Designing an antibody Fv against a HicA family toxin

The target is a type II toxin-antitoxin system HicA family toxin from Pseudomonadota: MRYYLSTGKQDKNITAMRNNPRDWRIEQLESVAAHAGLKVRKNGGSLVVIQRDGCPLEVCVPARKPIKAVYVLQLLALIDWSPD

The starting Fv is: VH: EVQLQESGPSLVKPSQTLSLTCSVTGDSISSGIWSWIRKFPGNKLEYMGYIDDDDDTDYHPSLKSRISITRDTSKNQYYLQLNSVTTEDTATYYCARYPLYYWGQGTSVTVSS VL: DIVLTQSPATLSVTPGDSVSLSCRASQSISGWLHWYQQKSHESPRLLIKYASTLMSGIPSRFSGSGSGTDFTLSINSVETEDFGMYFCQQGKNVLLTFGGGTKLEIK

Predicted starting complex, target first:
């Protein structure tokens, strides 16, 4: 299990995800989510749930390899969300 | 600004294969998720499936046995192939980029003898 | 397989009326619900993303609400350019689905 990466690393990962949402691993999505202050939980080990307080969006990522690009784009939507 | 344009035949006979092309300008299809959607007579929309930048695809379950979505990044185009068409495949076909902010103008396809 | 049910199928109104269109999901889609308008001979136009976020350039008389399974598109004081088809679309699953549509027409 990797320890928390520096702020600069996760900001670079977010930029890279915007440019190419493929070939990311679930551990990388979890690290980016934690960096962005999102809540991450695992229900039963096969599904990772990512949520932001006050946001109606919830990202549910199956623990399959590779991570489908659509889930990376959903994570970015959650990171970019702001209240009206 | 991303622009998408569908092209292909407007008339296809039953049992034949429908082949459509989406030409993309203003962005590269080497990244992103690229979709096909169709609208039936009566204004029902159906998401047919997508291809992503890793050539991974997922298709509507009712189409999975006869649909193929492929791409050619050197031409900045992606394609729909629908085998064994019937009159129930008569529709307007759209290409669009996920999350469906950008749609082509659509191409009308009639399946008729 | 997430089914979206829109009601009513047709809504006949006079310009100036305020209306609400319903979209119900067969299972929770949290806030992954989008609303589209489609006028005759045009491609669908995205009005609202994430249940309630109004897209740039869309008039403020449009608004969206709901989360989970029940969603509403509201139009305050319908204008003549608002007549046409309205579709909801879920974006929770990898394979997207659309509602059956509501036709907004002049009374």
């Amino acid at each position: 299990m990797r320890y928390y990466l520096s702020t600069g690393k996760q900001d670079k990962n977010i930029t890279a995800m915007r440019n190419n949402p493929r070939d990311w691993r679930i551990e990388q999505l979890e690290s980016v989510a934690a960096h962005a202050g999102l809540k991450v939980r695992k229900n039963g080990g096969s599904l990772v749930v990512i949520q932001r307080d006050g946001c109606p969006l919830e990202v549910c990522v199956p623990a399959r390899k590779p991570i489908k690009a659509v889930y990376v784009l959903q994570l970015l939507a959650l990171i970019d969300w702001s209240p009206d | 600004e991303v622009q998408l344009q569908e092209s292909g035949p407007s008339l296809v006979k039953p049992s034949q294969t429908l082949s459509l092309t989406c030409s993309v300008t203003g962005d590269s299809i080497s990244s992103g998720i690229w979709s096909w959607i169709r609208k039936f007579p009566g204004n029902k929309l159906e998401y047919m499936g997508y291809i992503d930048d890793d050539d991974d695809t997922d298709y509507h379950p009712s189409l999975k046995s006869r649909i193929s979505i492929t791409r050619d990044t050197s031409k900045n185009q992606y394609y729909l192939q629908l085998n064994s068409v019937t009159t129930e495949d008569t529709a307007t076909y759209y290409c669009a980029r996920y999350p469906l902010y950008y749609w082509g103008q659509g191409t009308s396809v009639t399946v008729s003898s | 397989d997430i089914v979206l049910t829109q009601s009513p199928a047709t809504l006949s109104v006079t310009p100036g009326d305020s209306v609400s269109l319903s979209c119900r999901a067969s299972q929770s889609i949290s806030g992954w619900l989008h609303w589209y308008q489609q006028k005759s001979h045009e491609s669908p136009r995205l009005l609202i993303k994430y249940a309630s976020t109004l897209m740039s350039g869309i008039p403020s008389r449009f608004s969206g609400s709901g989360s989970g399974t029940d969603f509403t598109l509201s139009i305050n004081s319908v204008e003549t350019e608002d007549f046409g088809m309205y579709f909801c679309q879920q974006g929770k699953n990898v394979l997207l689905t659309f509602g059956g549509g509501t036709k907004l027409e002049i009374k």

The target's site includes a helical face (Ala69, Val70, Leu73, Gln74, Ala77), the Pro56 to Val59 stretch, and loops bearing Arg22, Asp23, Lys68 and Trp81 to Asp84. Numbering is sequential along each chain, and the template is the best design so far. All structures and binding changes here are computed predictions, not laboratory observations.

1. Problem: What do heavy-chain S31R in CDR-H1 and light-chain W32I in CDR-L1 do? Solution: Predicted binding is far worse, so the template stays. Light-chain Trp32 lay against target Leu57 to Val59, Gln74 and Ala77. Losing that broad ring may be costly, but the variant cannot be placed reliably.

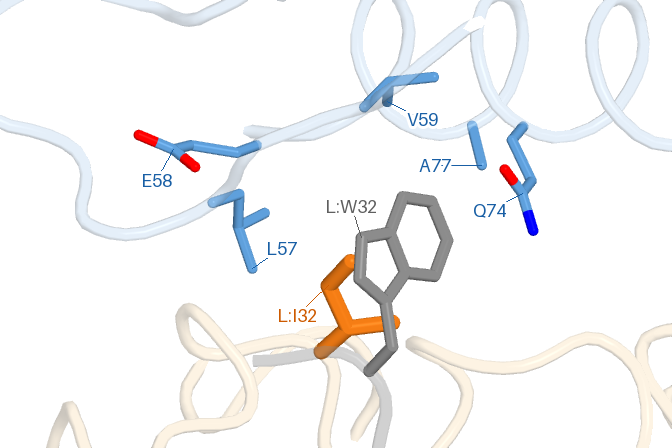
Light-chain W32I is shown with the old side chain gray, the new one orange, and target residues including Leu57 and Gln74 blue. Dashes in these pictures mark polar contacts in a single prediction; the text goes by what most predictions agree on, which may be fewer bonds.

2. Problem: How do heavy-chain T57V in CDR-H2 and light-chain G91D in CDR-L3 fare? Solution: The modelled interaction is about unchanged, and neither is kept. Heavy-chain Val57 only grazes target Lys68. Light-chain residue 91 hydrogen-bonds to target Gln74 through its backbone in both designs.

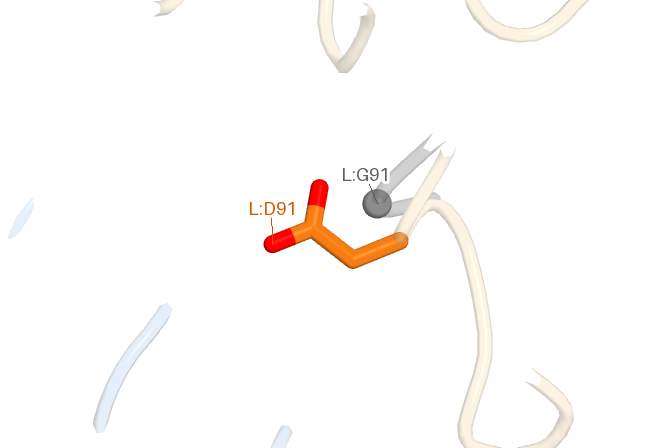
Light-chain G91D is shown, with no target residue near enough to draw.

3. Problem: What follows from heavy-chain G32I in CDR-H1 and D54Y in CDR-H2? Solution: Predicted binding is similar, and the template stands. Heavy-chain Tyr54 trades a salt bridge with target Arg22 for hydrogen bonds to target Asp23 and contact with Pro66, so gains may offset losses. Heavy-chain Ile32 hardly reaches the target.

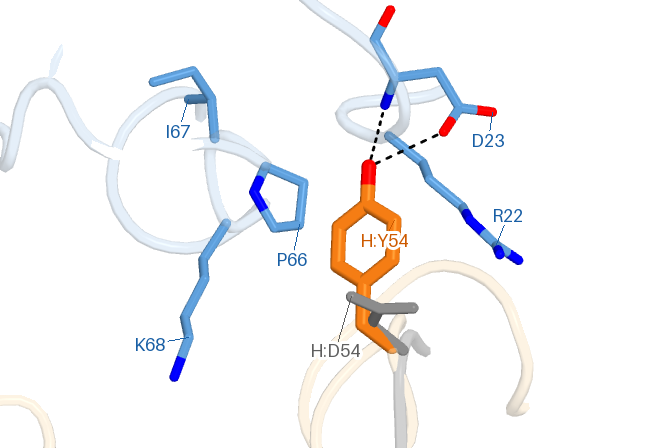
Heavy-chain D54Y appears near target Arg22, Asp23 and Pro66, with the old binder overlaid on the new pose.

4. Problem: What about light-chain G91T and V94K, both in CDR-L3? Solution: The modelled interaction gets weaker, and both are dropped. Light-chain Val94 nestled against target Lys68, Val70 and Tyr71, where a positive charge may fit poorly. Without a dependable pose, the cause stays uncertain.

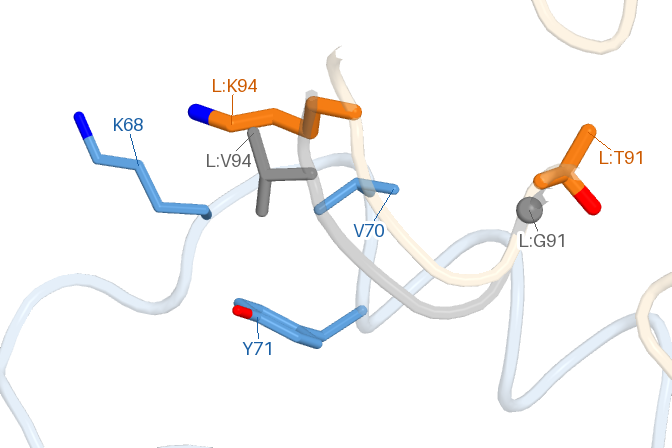
Light-chain V94K and G91T are shown with target Lys68, Val70 and Tyr71.

5. Problem: What comes of light-chain S30D in CDR-L1 and Y50D in CDR-L2? Solution: The variant is predicted to bind far worse and is discarded. Light-chain Ser30 hydrogen-bonded to the target backbone at Pro56 and Glu58, and light-chain Tyr50 covered target Leu57. Aspartates may suit this nonpolar and acidic stretch badly, though no trustworthy pose confirms it.

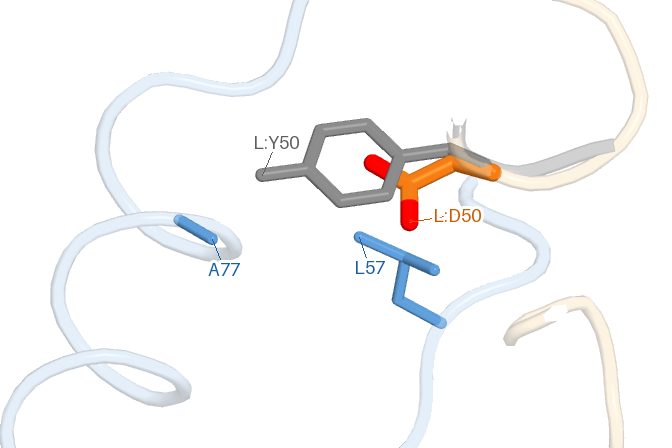
Light-chain Y50D is overlaid on the earlier pose beside target Leu57 and Ala77.

6. Problem: How do heavy-chain Y50W in CDR-H2 and light-chain V94W perform? Solution: Predicted binding worsens, so neither stays. Heavy-chain Trp50 rests on target Lys68, but light-chain Trp94 keeps only target Val70, losing Lys68 and Tyr71. It may be too bulky for the valine's niche.

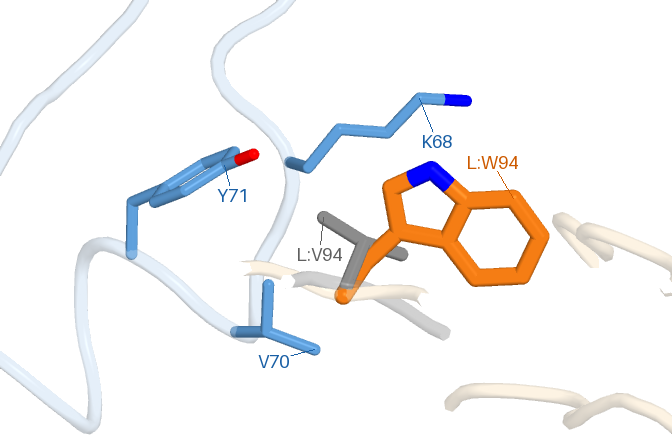
Light-chain V94W appears with target Lys68, Val70 and Tyr71.

7. Problem: What happens with heavy-chain S31R and, in CDR-L2, light-chain T53K? Solution: The modelled interaction gets stronger, making this the template. Where threonine had no lasting contact, light-chain Lys53 reaches target Trp81, hydrogen-bonds to the Ser82 backbone and forms a salt bridge with Asp84. Its length and charge probably help, while heavy-chain Arg31, like the serine, only brushes target Asn19. Neither substitution is tested alone.

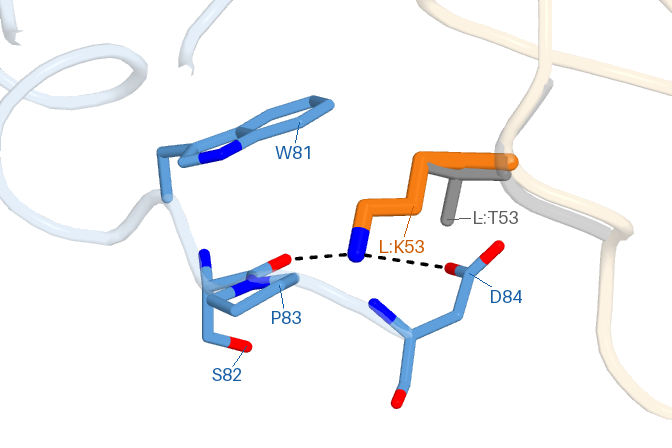
Light-chain T53K is shown beside target Trp81 to Asp84.

8. Problem: What do heavy-chain D54N and, in CDR-L1, light-chain G31A do? Solution: The variant is predicted to bind better, and both carry forward. Heavy-chain Asn54 still leans on target Arg22, giving up the salt bridge but removing a negative charge beside target Asp23. Light-chain Ala31 adds packing against target Pro56 and keeps their backbone hydrogen bond. Either could contribute.

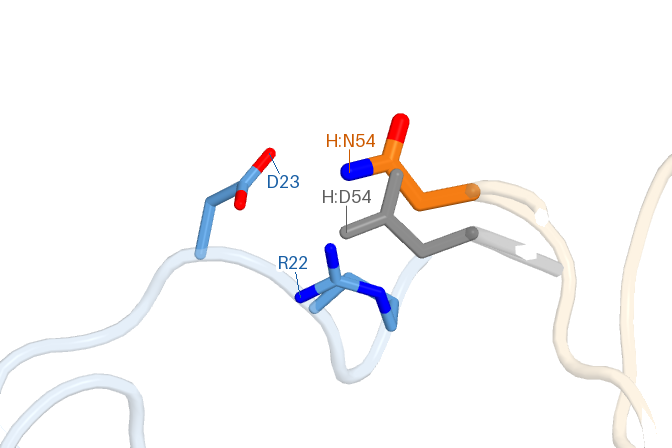
Heavy-chain D54N appears with target Arg22 and Asp23.

9. Problem: How do heavy-chain D53P in CDR-H2 and light-chain N93G in CDR-L3 fare? Solution: Predicted binding improves, and the template takes both. Heavy-chain Pro53 settles against target Asn20 and Pro21, which aspartate only skimmed, and heavy-chain Asn54 gains a hydrogen bond to target Asp23. Proline may also steady the loop. Light-chain residue 93 has no persistent contact either way.

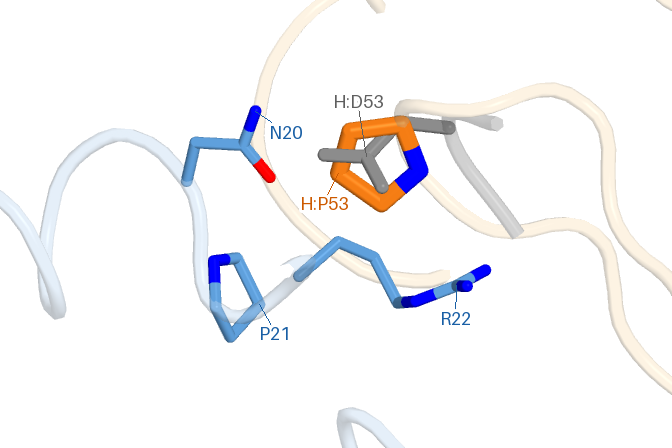
Heavy-chain D53P is shown beside target Asn20, Pro21 and Arg22.

10. Problem: What about heavy-chain D58F in CDR-H2 with light-chain A31S? Solution: The modelled interaction gets weaker, leaving the template in place. Uncharged heavy-chain Phe58 cannot keep the salt bridge to target Lys68. Light-chain Ser31 still touches target Pro56 but loses the backbone hydrogen bond. Both losses could matter.

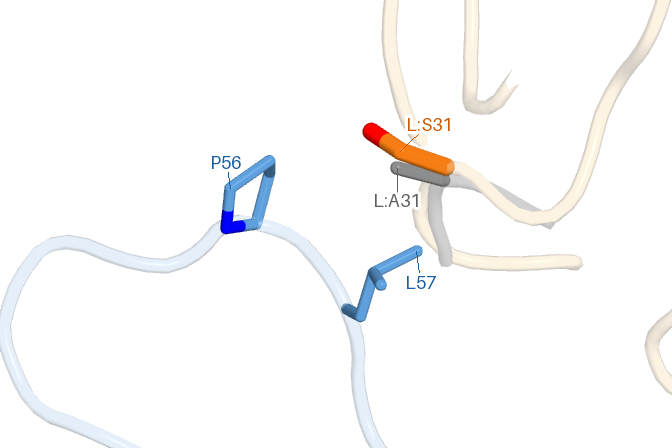
Light-chain A31S appears with target Pro56 and Leu57.

11. Problem: What follows from heavy-chain I33L in CDR-H1 and heavy-chain D58E? Solution: This variant is predicted to bind better and becomes the template. The longer heavy-chain Glu58 keeps the salt bridge to target Lys68 and now lies against it too, which may help. Heavy-chain Leu33 meets target Ala69 and Leu73 as isoleucine did, so its share is unclear.

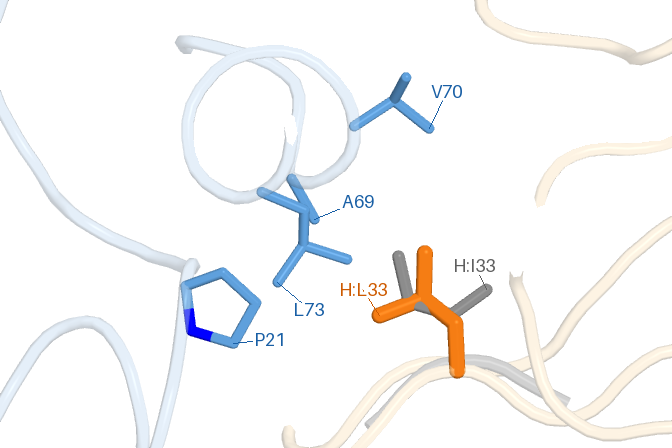
Heavy-chain I33L is shown with target Pro21, Ala69, Val70 and Leu73.

12. Problem: What comes of heavy-chain N54D and light-chain A31G? Solution: The modelled interaction gets much weaker, and both are dropped. Heavy-chain Asp54 loses hydrogen bonds to target Asn20 and Asp23 and again puts like charges together. Light-chain Gly31 swaps packing on target Pro56 for a backbone hydrogen bond. This reversal supports variant 8 without separating its substitutions.

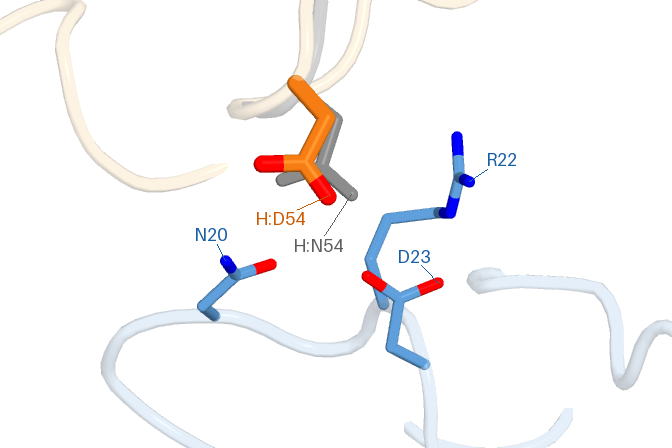
Heavy-chain N54D appears near target Asn20, Arg22 and Asp23.

13. Problem: How do heavy-chain L33Y and light-chain W32Y perform? Solution: Predicted binding is far worse, so the template stays. The smaller light-chain Tyr32 no longer reaches target Ala77. Heavy-chain Tyr33 adds contact with target Pro21, but its bulk may disturb neighbours, since heavy-chain Asn54 loses its bond to target Asp23 and heavy-chain Tyr50 leaves target Val70.

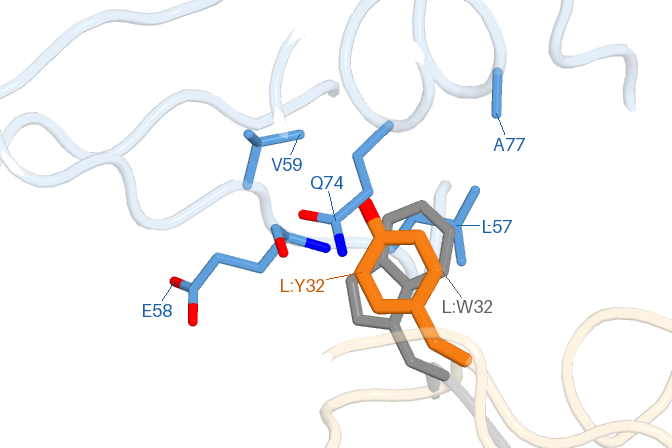
Light-chain W32Y is shown with target Leu57, Glu58, Gln74 and Ala77.

14. Problem: What do heavy-chain R31N and light-chain S30A do? Solution: The modelled interaction holds roughly level, and neither is adopted. Heavy-chain Asn31 sits more closely on target Asn19, while light-chain Ala30, lacking a hydroxyl, loses the hydrogen bond to the target Glu58 backbone. The effects may be small or may cancel.

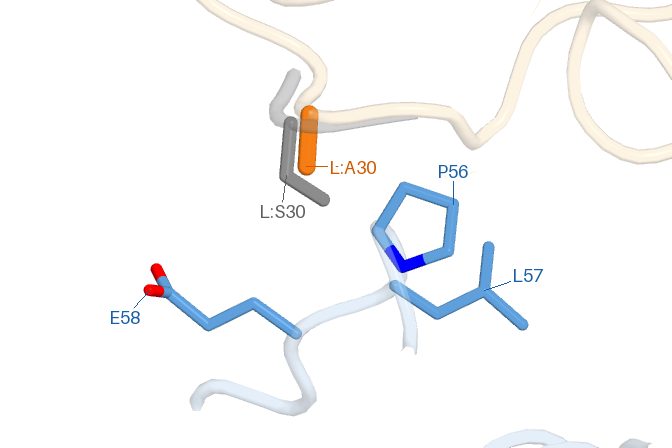
Light-chain S30A appears beside target Pro56, Leu57 and Glu58.

15. Problem: What happens with heavy-chain L33I and light-chain G93K? Solution: The variant is predicted to bind far worse and is set aside. Heavy-chain Ile33 adds contact with target Val70, and light-chain Lys93 finds no stable partner, so their own contacts do not explain the drop. Elsewhere, heavy-chain Asp52 loses its salt bridge with target Arg22, which now lies near heavy-chain Arg71, suggesting an unfavourable rearrangement.

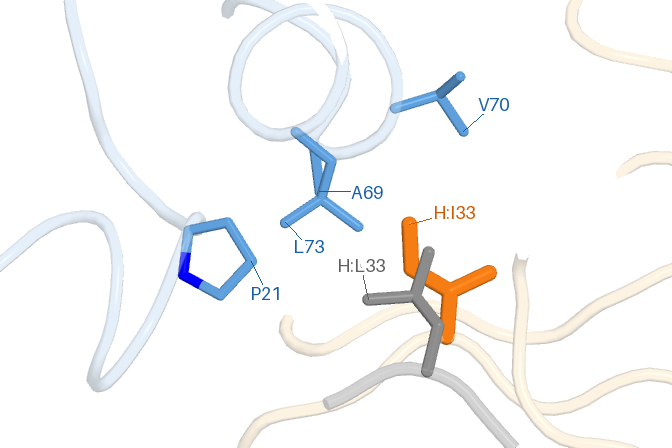
Heavy-chain L33I is shown with target Pro21, Ala69, Val70 and Leu73.

16. Problem: What about heavy-chain P53Y and light-chain K53T? Solution: The modelled interaction gets weaker, and neither is kept. Heavy-chain Tyr53 adds packing and hydrogen-bonds to the target backbone at Pro21 and Arg22, while light-chain Thr53 loses the bond to target Ser82. The lysine's reach or the proline's rigidity may be worth more than the new contacts.

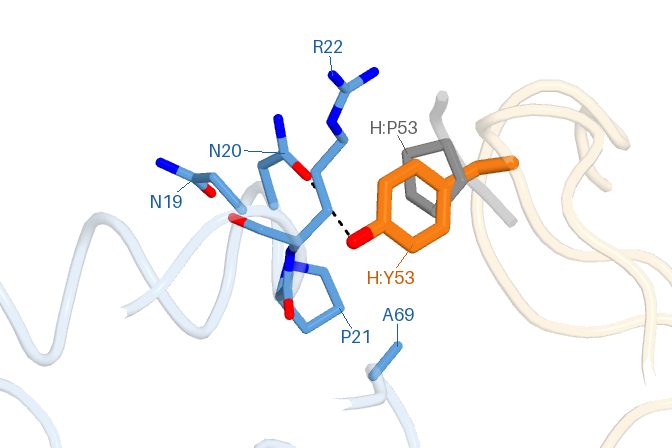
Heavy-chain P53Y appears with target Asn19 to Arg22 and Ala69.

The best design is variant 11, predicted to bind far better than the start. It carries heavy-chain S31R, I33L, D53P, D54N and D58E, and light-chain G31A, T53K and N93G: VH: EVQLQESGPSLVKPSQTLSLTCSVTGDSISRGLWSWIRKFPGNKLEYMGYIDPNDDTEYHPSLKSRISITRDTSKNQYYLQLNSVTTEDTATYYCARYPLYYWGQGTSVTVSS VL: DIVLTQSPATLSVTPGDSVSLSCRASQSISAWLHWYQQKSHESPRLLIKYASKLMSGIPSRFSGSGSGTDFTLSINSVETEDFGMYFCQQGKGVLLTFGGGTKLEIK

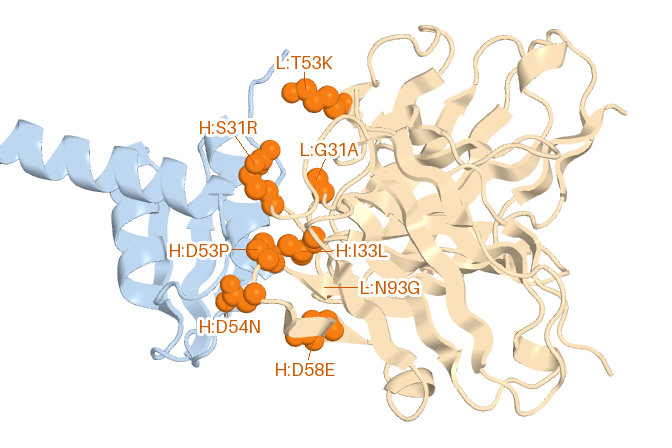
The final complex shows the target pale blue and the binder pale orange, with side chains that differ from the start as orange spheres.

On the target's helical face, the predictions favour nonpolar and aromatic cover from heavy-chain Leu33, Tyr50 and Tyr98 and light-chain Val94, with the backbone of light-chain residues 91 and 92 bonding to target Gln74. Along target Pro56 to Glu58, they favour a small light-chain Ala31 beside the broad rings of light-chain Trp32 and Tyr50.

Around the loops, they favour matched charges: heavy-chain Asp52 and Asp56 for target Arg22, heavy-chain Glu58 for target Lys68, and a neutral hydrogen-bonding heavy-chain Asn54 beside target Asp23. Compact heavy-chain Pro53 and long light-chain Lys53 complete the rim.

Because substitutions come in pairs, individual blame is tentative. Still, the predictions argue against shrinking light-chain Trp32, putting bulk or positive charge at light-chain 94, placing acids at light-chain 30 and 50 or heavy-chain 54, and putting aromatic rings at heavy-chain 33 or 58.